# Reshaping a nanobody loop against a sulfur carrier protein

The target is the sulfur carrier subunit of molybdopterin synthase from Chloracidobacterium.

Target sequence: MTVSTRLDIAVFGQCRALIGQPTASVQVSVPTTAAAVLAAVCRQYPQLAPFEGSLLVAVNEEYARPDTPIRAGDDVAVFPPIAGG

The site combines nonpolar strand residues, including Ala10, Ala58, Ala77 and Phe79, with loops bearing Phe12, Glu61, Tyr63 and Ile82. A helix contributes Arg16.

Starting nanobody: QVQLVESGGGLVQAGGSLRLSCAASGLTFSTHTMAWFRRAPGKEREFVAAISSSGDSTYYADSVKGRFTISRDHAKNTVSLQMNSLRPEDTAVYYCAAVDRPPKNLLRMANFYEYWGQGTRVTVSA

The two are predicted to dock like this:
Amino acid sequence: MTVSTRLDIAVFGQCRALIGQPTASVQVSVPTTAAAVLAAVCRQYPQLAPFEGSLLVAVNEEYARPDTPIRAGDDVAVFPPIAGG
Amino acid sequence: QVQLVESGGGLVQAGGSLRLSCAASGLTFSTHTMAWFRRAPGKEREFVAAISSSGDSTYYADSVKGRFTISRDHAKNTVSLQMNSLRPEDTAVYYCAAVDRPPKNLLRMANFYEYWGQGTRVTVSA
């Protein structure tokens, strides 16, 4: 069973510069996955779409796999990988 | 141009103390969360401590709670890390980091920080 809700996703690094604000707000049906949330963010904020394949997701300050579940109330962040060393 | 310059590292015996300092320039210090991370040989960077832009909130990794204290001086644009009761496993390069206005609960991952210093080495001998 899923419920449509608005999630505020923290964005960092170049993602903040690209969308001009520290959060991305998306409408999604929860529970969902990290991959689905990232896709929704890139759909709502097209400036991020070229980077979707390299952007990372964290859920409650842990790196997420694409299938990591996301529920209402989770702290979700989207950010680029750290450049090398 | 933003610069973060760490100082205060060195060699110390286990049980000893060091105070690290980070001088920040070229950023609006009053709006930045400041943090310390460390990287031990062969390991990835790990979170040590963070302090909110106002100084009202401090955050620590479990491994350093009660031993390390982070503080900031808005007049001098510096952040400091007082390290007491040092252990050999605290041996690492310590990095100062900064990010503008992060969400309050999202401050422990290195990916969140925009600016980094070059690091200062701390060696704790047995």

Residues are numbered sequentially along each chain, not by an antibody convention. The nanobody meets the target through its third complementarity-determining loop, CDR3. All structures and binding effects here are computed predictions, not measurements. Each variant is made from, and compared with, the best design so far, called the working design.

## N111V

How does N111V affect the thermodynamic favourability of binding? It is predicted to fall sharply.

The binder's Asn111 hydrogen-bonds to the target's Tyr63 and Pro80 backbone while resting against Tyr63, Phe79 and Ile82. Valine's side chain cannot form hydrogen bonds, which may explain the loss, but the variant has no reliably modelled binding arrangement. Asn111 stays.

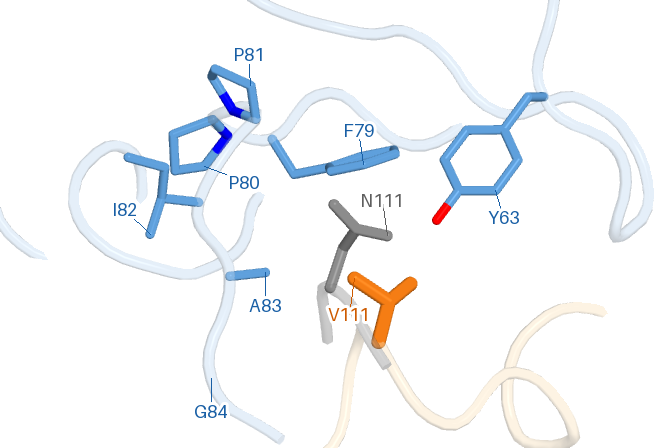
N111V near target Tyr63, Phe79, Pro80 and Ile82, with the old side chain gray, the new one orange and target residues blue. Here and below, any dashes link polar atoms that lie close in one sampled model; the text follows the consensus of the predictions, so the two can differ.

## P103S

What does P103S do to complex formation? Formation is predicted to be strongly disfavoured.

The binder's Pro103 lies against the target's Ala10 and Phe12. With serine, the nanobody's placement becomes uncertain. Proline offers a nonpolar ring and restricts the backbone, so a flexible, polar replacement plausibly costs both packing and loop shape. Proline is retained.

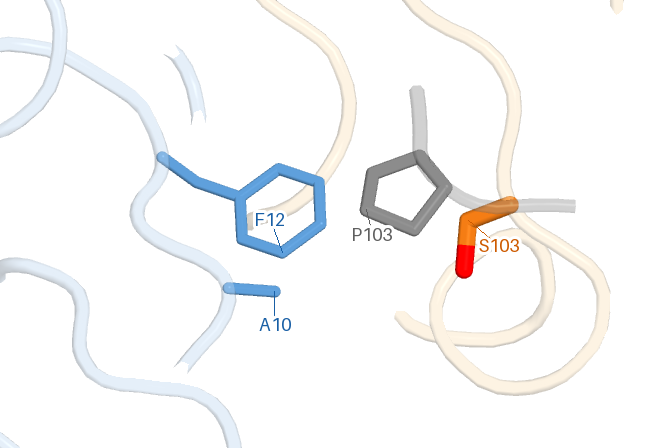
P103S beside target Ala10 and Phe12, with the variant overlaid on the earlier pose.

## E114D

Is E114D beneficial, detrimental or neutral? Beneficial, by prediction.

The binder's Glu114 has no persistent target contact, and Asp114 only grazes the target's Gly13. The replacement keeps the negative charge on a side chain one carbon shorter; so faint a contact does not explain the gain. E114D enters the working design.

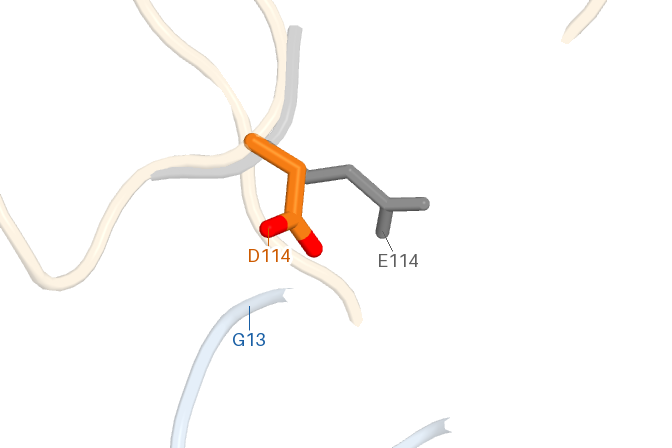
E114D beside target Gly13.

## L106M

Does binding become more or less favourable with L106M? Much more favourable, as computed.

In the working design, the binder's Leu106 touches the target's Phe12. Met106 keeps that contact and reaches target Ala10, Glu61, Asp75 and Val76. Its unbranched, flexible chain probably follows this surface better than forked leucine does. Nearby, binder Pro103 gains contact with target Pro22, and binder Lys104 hydrogen-bonds to the target's Asp8 backbone. L106M is carried forward.

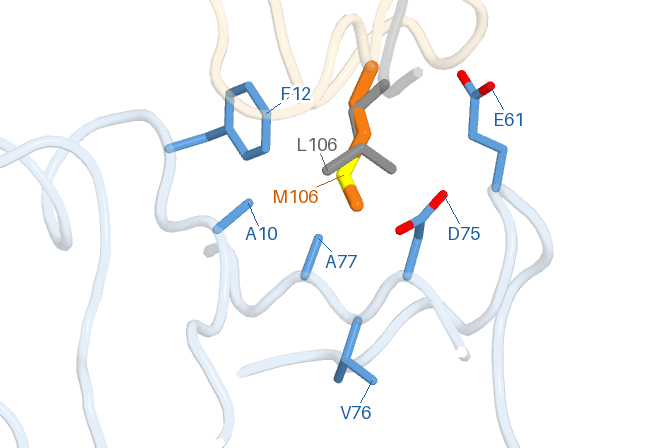
L106M among target Ala10, Phe12, Glu61, Asp75, Val76 and Ala77.

## N111F

How does complex formation respond to N111F? It is predicted to be heavily disfavoured.

The binder's Phe111 lies against the target's Tyr63, Phe79, Pro81 and Ile82, but asparagine's hydrogen bonds to Tyr63 and the Pro80 backbone are gone. Binder Phe112 also loses touch with target Glu61. Aromatic packing apparently cannot compensate for those polar links, and Asn111 remains.

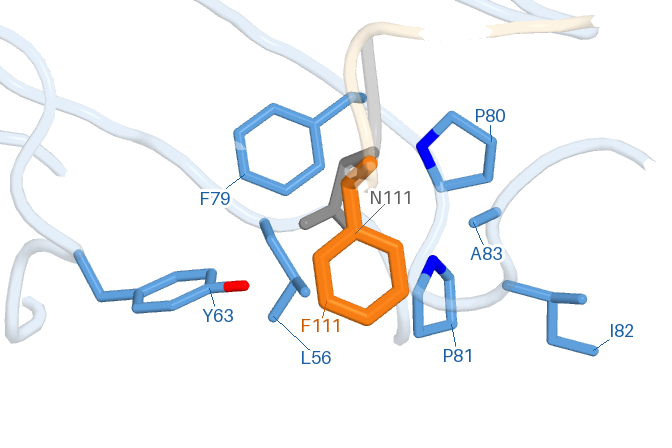
N111F with target Tyr63, Phe79, Pro80, Pro81 and Ile82.

## K104Y and L107N

Which label fits K104Y with L107N: beneficial, detrimental or neutral? The prediction is beneficial.

Binder Tyr104 keeps lysine's hydrogen bond to the target's Asp8 backbone, though not its packing against that residue. Binder Asn107, like leucine, bonds to target Glu61 through its own backbone, an interaction that needs no particular side chain.

Elsewhere, the binder's Pro102, Met106 and Met109 gain contacts with the target's Phe12, Ala77 and Phe79, respectively. Binder Arg108 stops packing against target Glu61, and binder Phe112 leaves target Ala77. The loop may settle better overall, but neither replacement can be credited alone. Both join the working design.

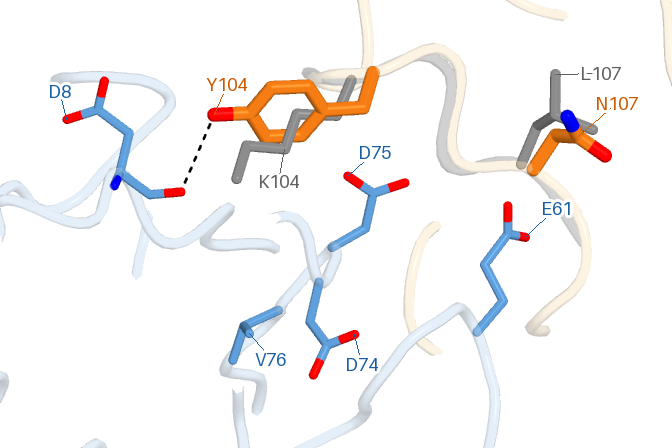
K104Y and L107N with target Asp8, Glu61 and Asp75.

## P103W

What happens to the favourability of binding with P103W? It is predicted to drop steeply.

The binder's Pro103 now nestles against target Ala10, Phe12, Pro22 and Thr23, whereas Trp103 finds no lasting contact. Binder Pro102 loses target Phe12, and binder Tyr104 loses its bond to target Asp8. Binder Arg101 trades its backbone bond to target Arg16 for contacts with Val11 and Phe12, and its positive charge ends up near that of Arg16. Together with the serine result, this suggests that proline's compact, rigid shape matters. Pro103 stays.

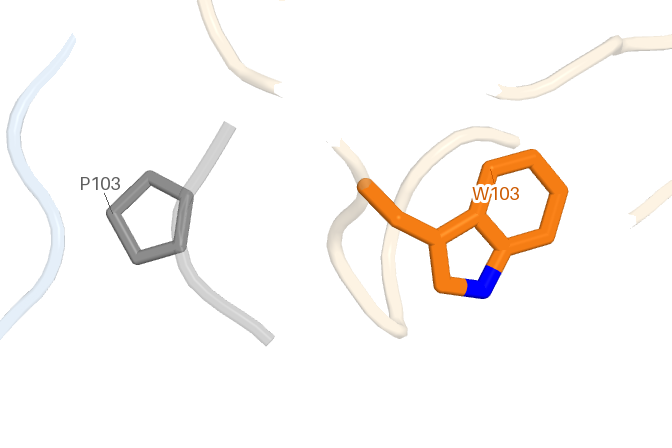
P103W, with the earlier binder overlaid on the new pose and no target residue near enough to draw.

## D114N

Does D114N favour complex formation, disfavour it or leave it alone? It is predicted to disfavour it greatly.

Binder Asp114 only brushes target Gly13, yet the similarly sized, neutral asparagine leaves no dependable model of the complex. Since glutamate also ranks below aspartate, both charge and length may matter, although the contacts do not show why. Asp114 is kept.

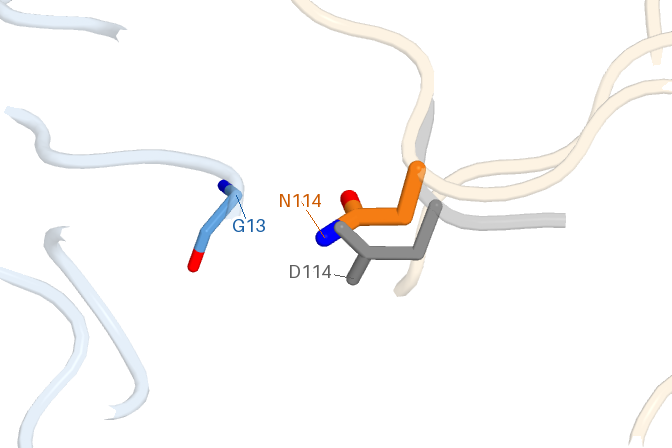
D114N beside target Gly13.

## A110W

Would you call A110W beneficial, detrimental or neutral? Strongly detrimental, as modelled.

Binder Ala110 hardly reaches target Ile82, while Trp110 rests against it. Binder Arg108 and Phe112 regain packing with target Glu61 and Ala77, respectively. However, binder Asn111 loses its bond to the target's Pro80 backbone, and binder Met106 and Met109 part from target Ala77 and Phe79. The bulky ring seems to gain its contact at its neighbours' expense, so alanine remains.

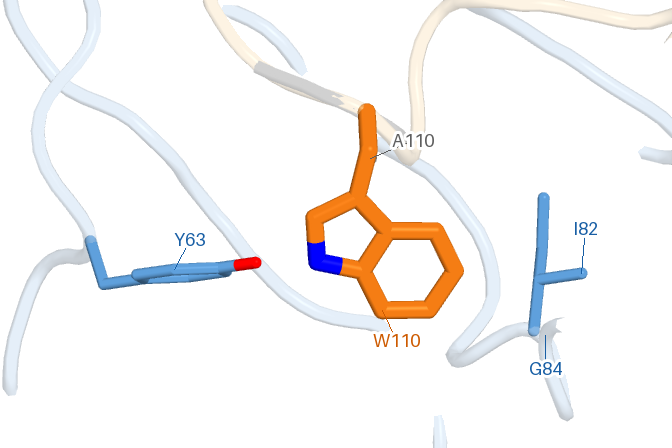
A110W with target Tyr63, Ile82 and Gly84.

## M106W

How is the thermodynamic favourability of binding affected by M106W? It is computed to go far down.

Binder Trp106 touches all of methionine's target partners (Ala10, Phe12, Glu61, Asp75 and Ala77) and adds Val76. Yet the nanobody shifts: its Tyr104 and Asn107 lose their hydrogen bonds to target Asp8 and Glu61, and its Pro102 leaves target Phe12. Accommodating the rigid indole probably displaces the loop. Met106 stays.

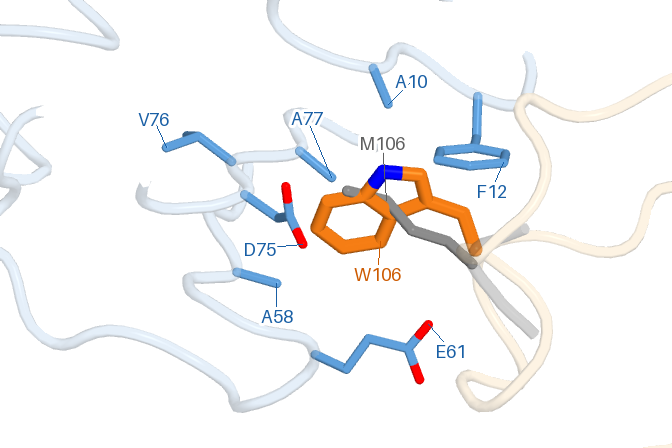
M106W among target Ala10, Phe12, Glu61, Asp75, Val76 and Ala77.

## M106N

What do you expect of complex formation after M106N? It is predicted to be much less favoured.

Of methionine's target partners, binder Asn106 retains only Phe12. Binder Met109 also loses target Glu62, although binder Tyr104 and Phe112 pick up target Ala10 and Ala77. Asparagine is likely too short and polar to cover this patch. The working design keeps methionine.

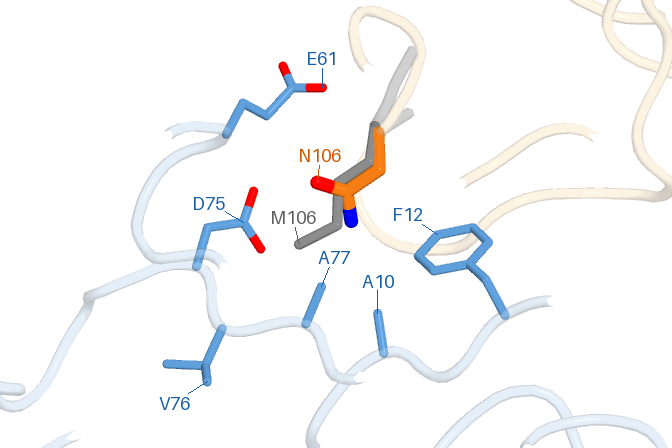
M106N with target Ala10, Phe12, Glu61, Asp75 and Ala77.

## N111L

Beneficial, detrimental or neutral: which describes N111L? Detrimental, by a wide predicted margin.

Binder Leu111 is close to asparagine in size and contacts target Tyr63, Phe79, Pro81, Ile82 and Ala83, but forms neither of asparagine's hydrogen bonds. Further along the loop, binder Pro103 loses target Pro22 and Thr23, and binder Tyr104 loses its bond to target Asp8. The comparison suggests that the amide matters beyond its size. Asn111 is retained.

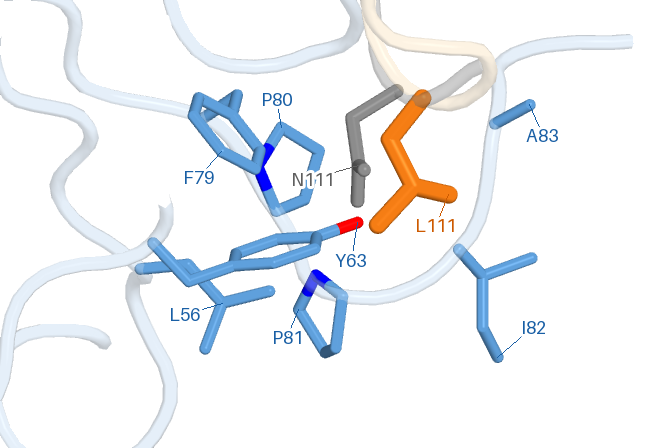
N111L with target Tyr63, Phe79, Pro80, Pro81, Ile82 and Ala83.

## M109W and N111Y

How do M109W and N111Y together change the favourability of binding? They are predicted to lower it greatly.

Binder Met109 spans target Ala58, Glu61, Glu62, Tyr63 and Phe79, and binder Asn111 shares Tyr63 and Phe79 with it. Large aromatics at both positions might crowd this surface, but the variant cannot be placed with confidence, and the individual effects are unresolved. Neither replacement is kept.

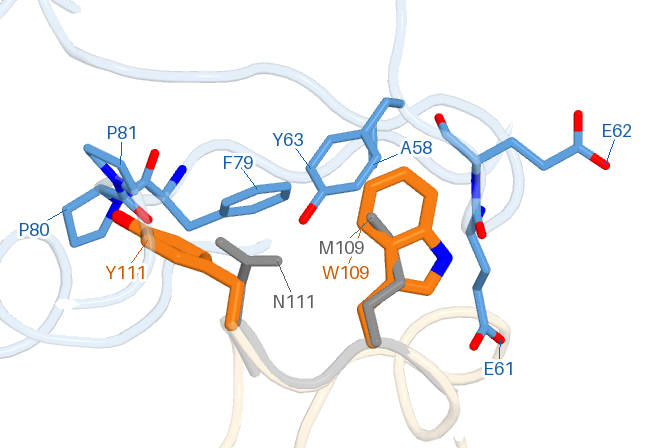
M109W and N111Y near target Ala58, Glu61, Tyr63 and Phe79, with the variant overlaid on the earlier pose.

## Y104R and N111G

What is the effect of Y104R with N111G on complex formation? Formation is predicted to be strongly disfavoured.

Binder Arg104 exchanges tyrosine's bond to the target's Asp8 backbone for a salt bridge with Asp75. Binder Gly111 lacks asparagine's hydrogen bonds and merely skims target Phe12, Phe79 and Ile82. Binder Arg101 also loses its bond to target Arg16. Losing asparagine would fit the other results at 111, but Y104R is not tested alone. Both are set aside.

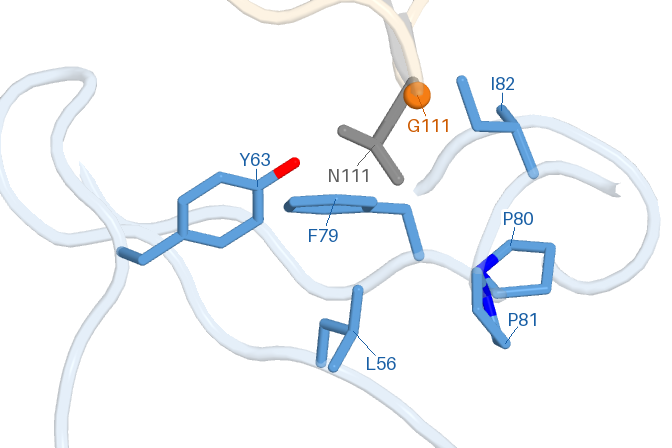
N111G with target Tyr63, Phe79, Pro80 and Ile82.

## D100R and M106F

Is the pairing of D100R and M106F beneficial, detrimental or neutral? Highly detrimental, by prediction.

Binder Asp100 bonds through its backbone to target Arg16, so arginine could bring like charges together. At binder position 106, phenylalanine puts a rigid ring where flexible methionine lies between target Ala10, Phe12 and Ala77. Either could hurt, and no trustworthy bound structure emerges to distinguish them. The working design is unchanged.

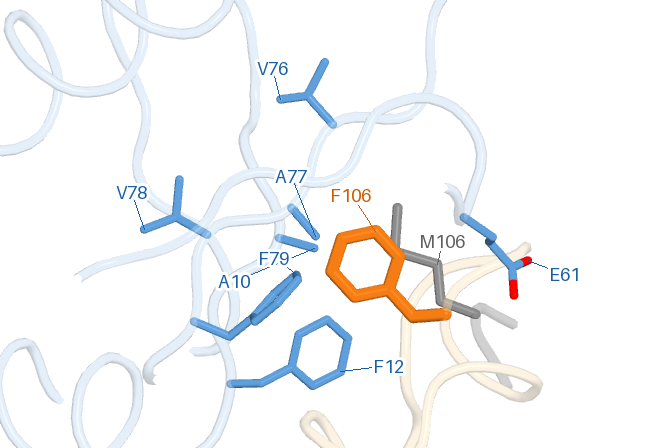
M106F near target Ala10, Phe12, Glu61 and Ala77, with the variant overlaid on the earlier pose.

## M109L and F112W

Does the favourability of binding rise, fall or hold with M109L and F112W? It is predicted to fall a long way.

The binder's Met109 and Phe112 both contact target Glu61 and Phe79. Branching at 109 or a larger ring at 112 could spoil that shared fit, but the variant's bound position is uncertain and neither effect is isolated. Both original residues stay.

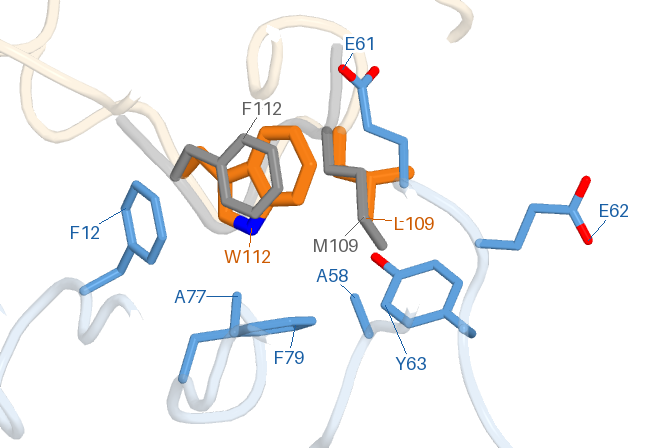
M109L and F112W with target Phe12, Ala58, Glu61, Tyr63 and Phe79.

## E114D, L106M, K104Y and L107N together

The best design overall carries these four replacements. Its predicted binding is far better than the starting nanobody's, and its interface is modelled with confidence.

Final sequence: QVQLVESGGGLVQAGGSLRLSCAASGLTFSTHTMAWFRRAPGKEREFVAAISSSGDSTYYADSVKGRFTISRDHAKNTVSLQMNSLRPEDTAVYYCAAVDRPPYNMNRMANFYDYWGQGTRVTVSA

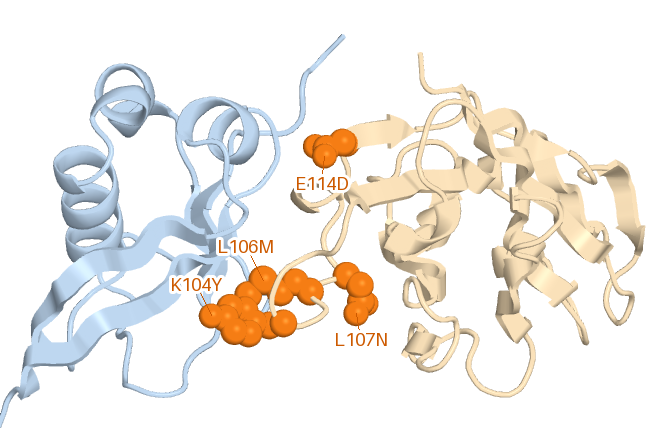
The whole final complex, with the target pale blue, the binder pale orange and side chains that differ from the start as orange spheres.

## What this target wants from a binder

The predictions favour a CDR3 that combines fitted nonpolar packing with specific hydrogen bonds. On the binder, that means compact proline at 103 against target Ala10 and Phe12, flexible methionine at 106 reaching toward target Asp75 and Ala77, and asparagine at 111 bonding to target Tyr63 and the Pro80 backbone. Binder Met109 and Phe112 cover the surface around target Glu61 and Phe79, though their replacements are tested only in pairs.

The binder's backbone also contributes, bonding to target Arg16 from positions 100 and 101 and to target Glu61 from 107 and 108. Binder Tyr104 and Asn107 are favoured as a pair, and aspartate is preferred at 114 despite minimal contact.

The predictions discourage tryptophan at binder positions 103, 106 and 110, small polar residues at 103 and 106, removing the amide at 111, and swapping the acid at 114 for an amide. Extra contact at one position tends to be a poor trade when it costs the loop its hydrogen bonds.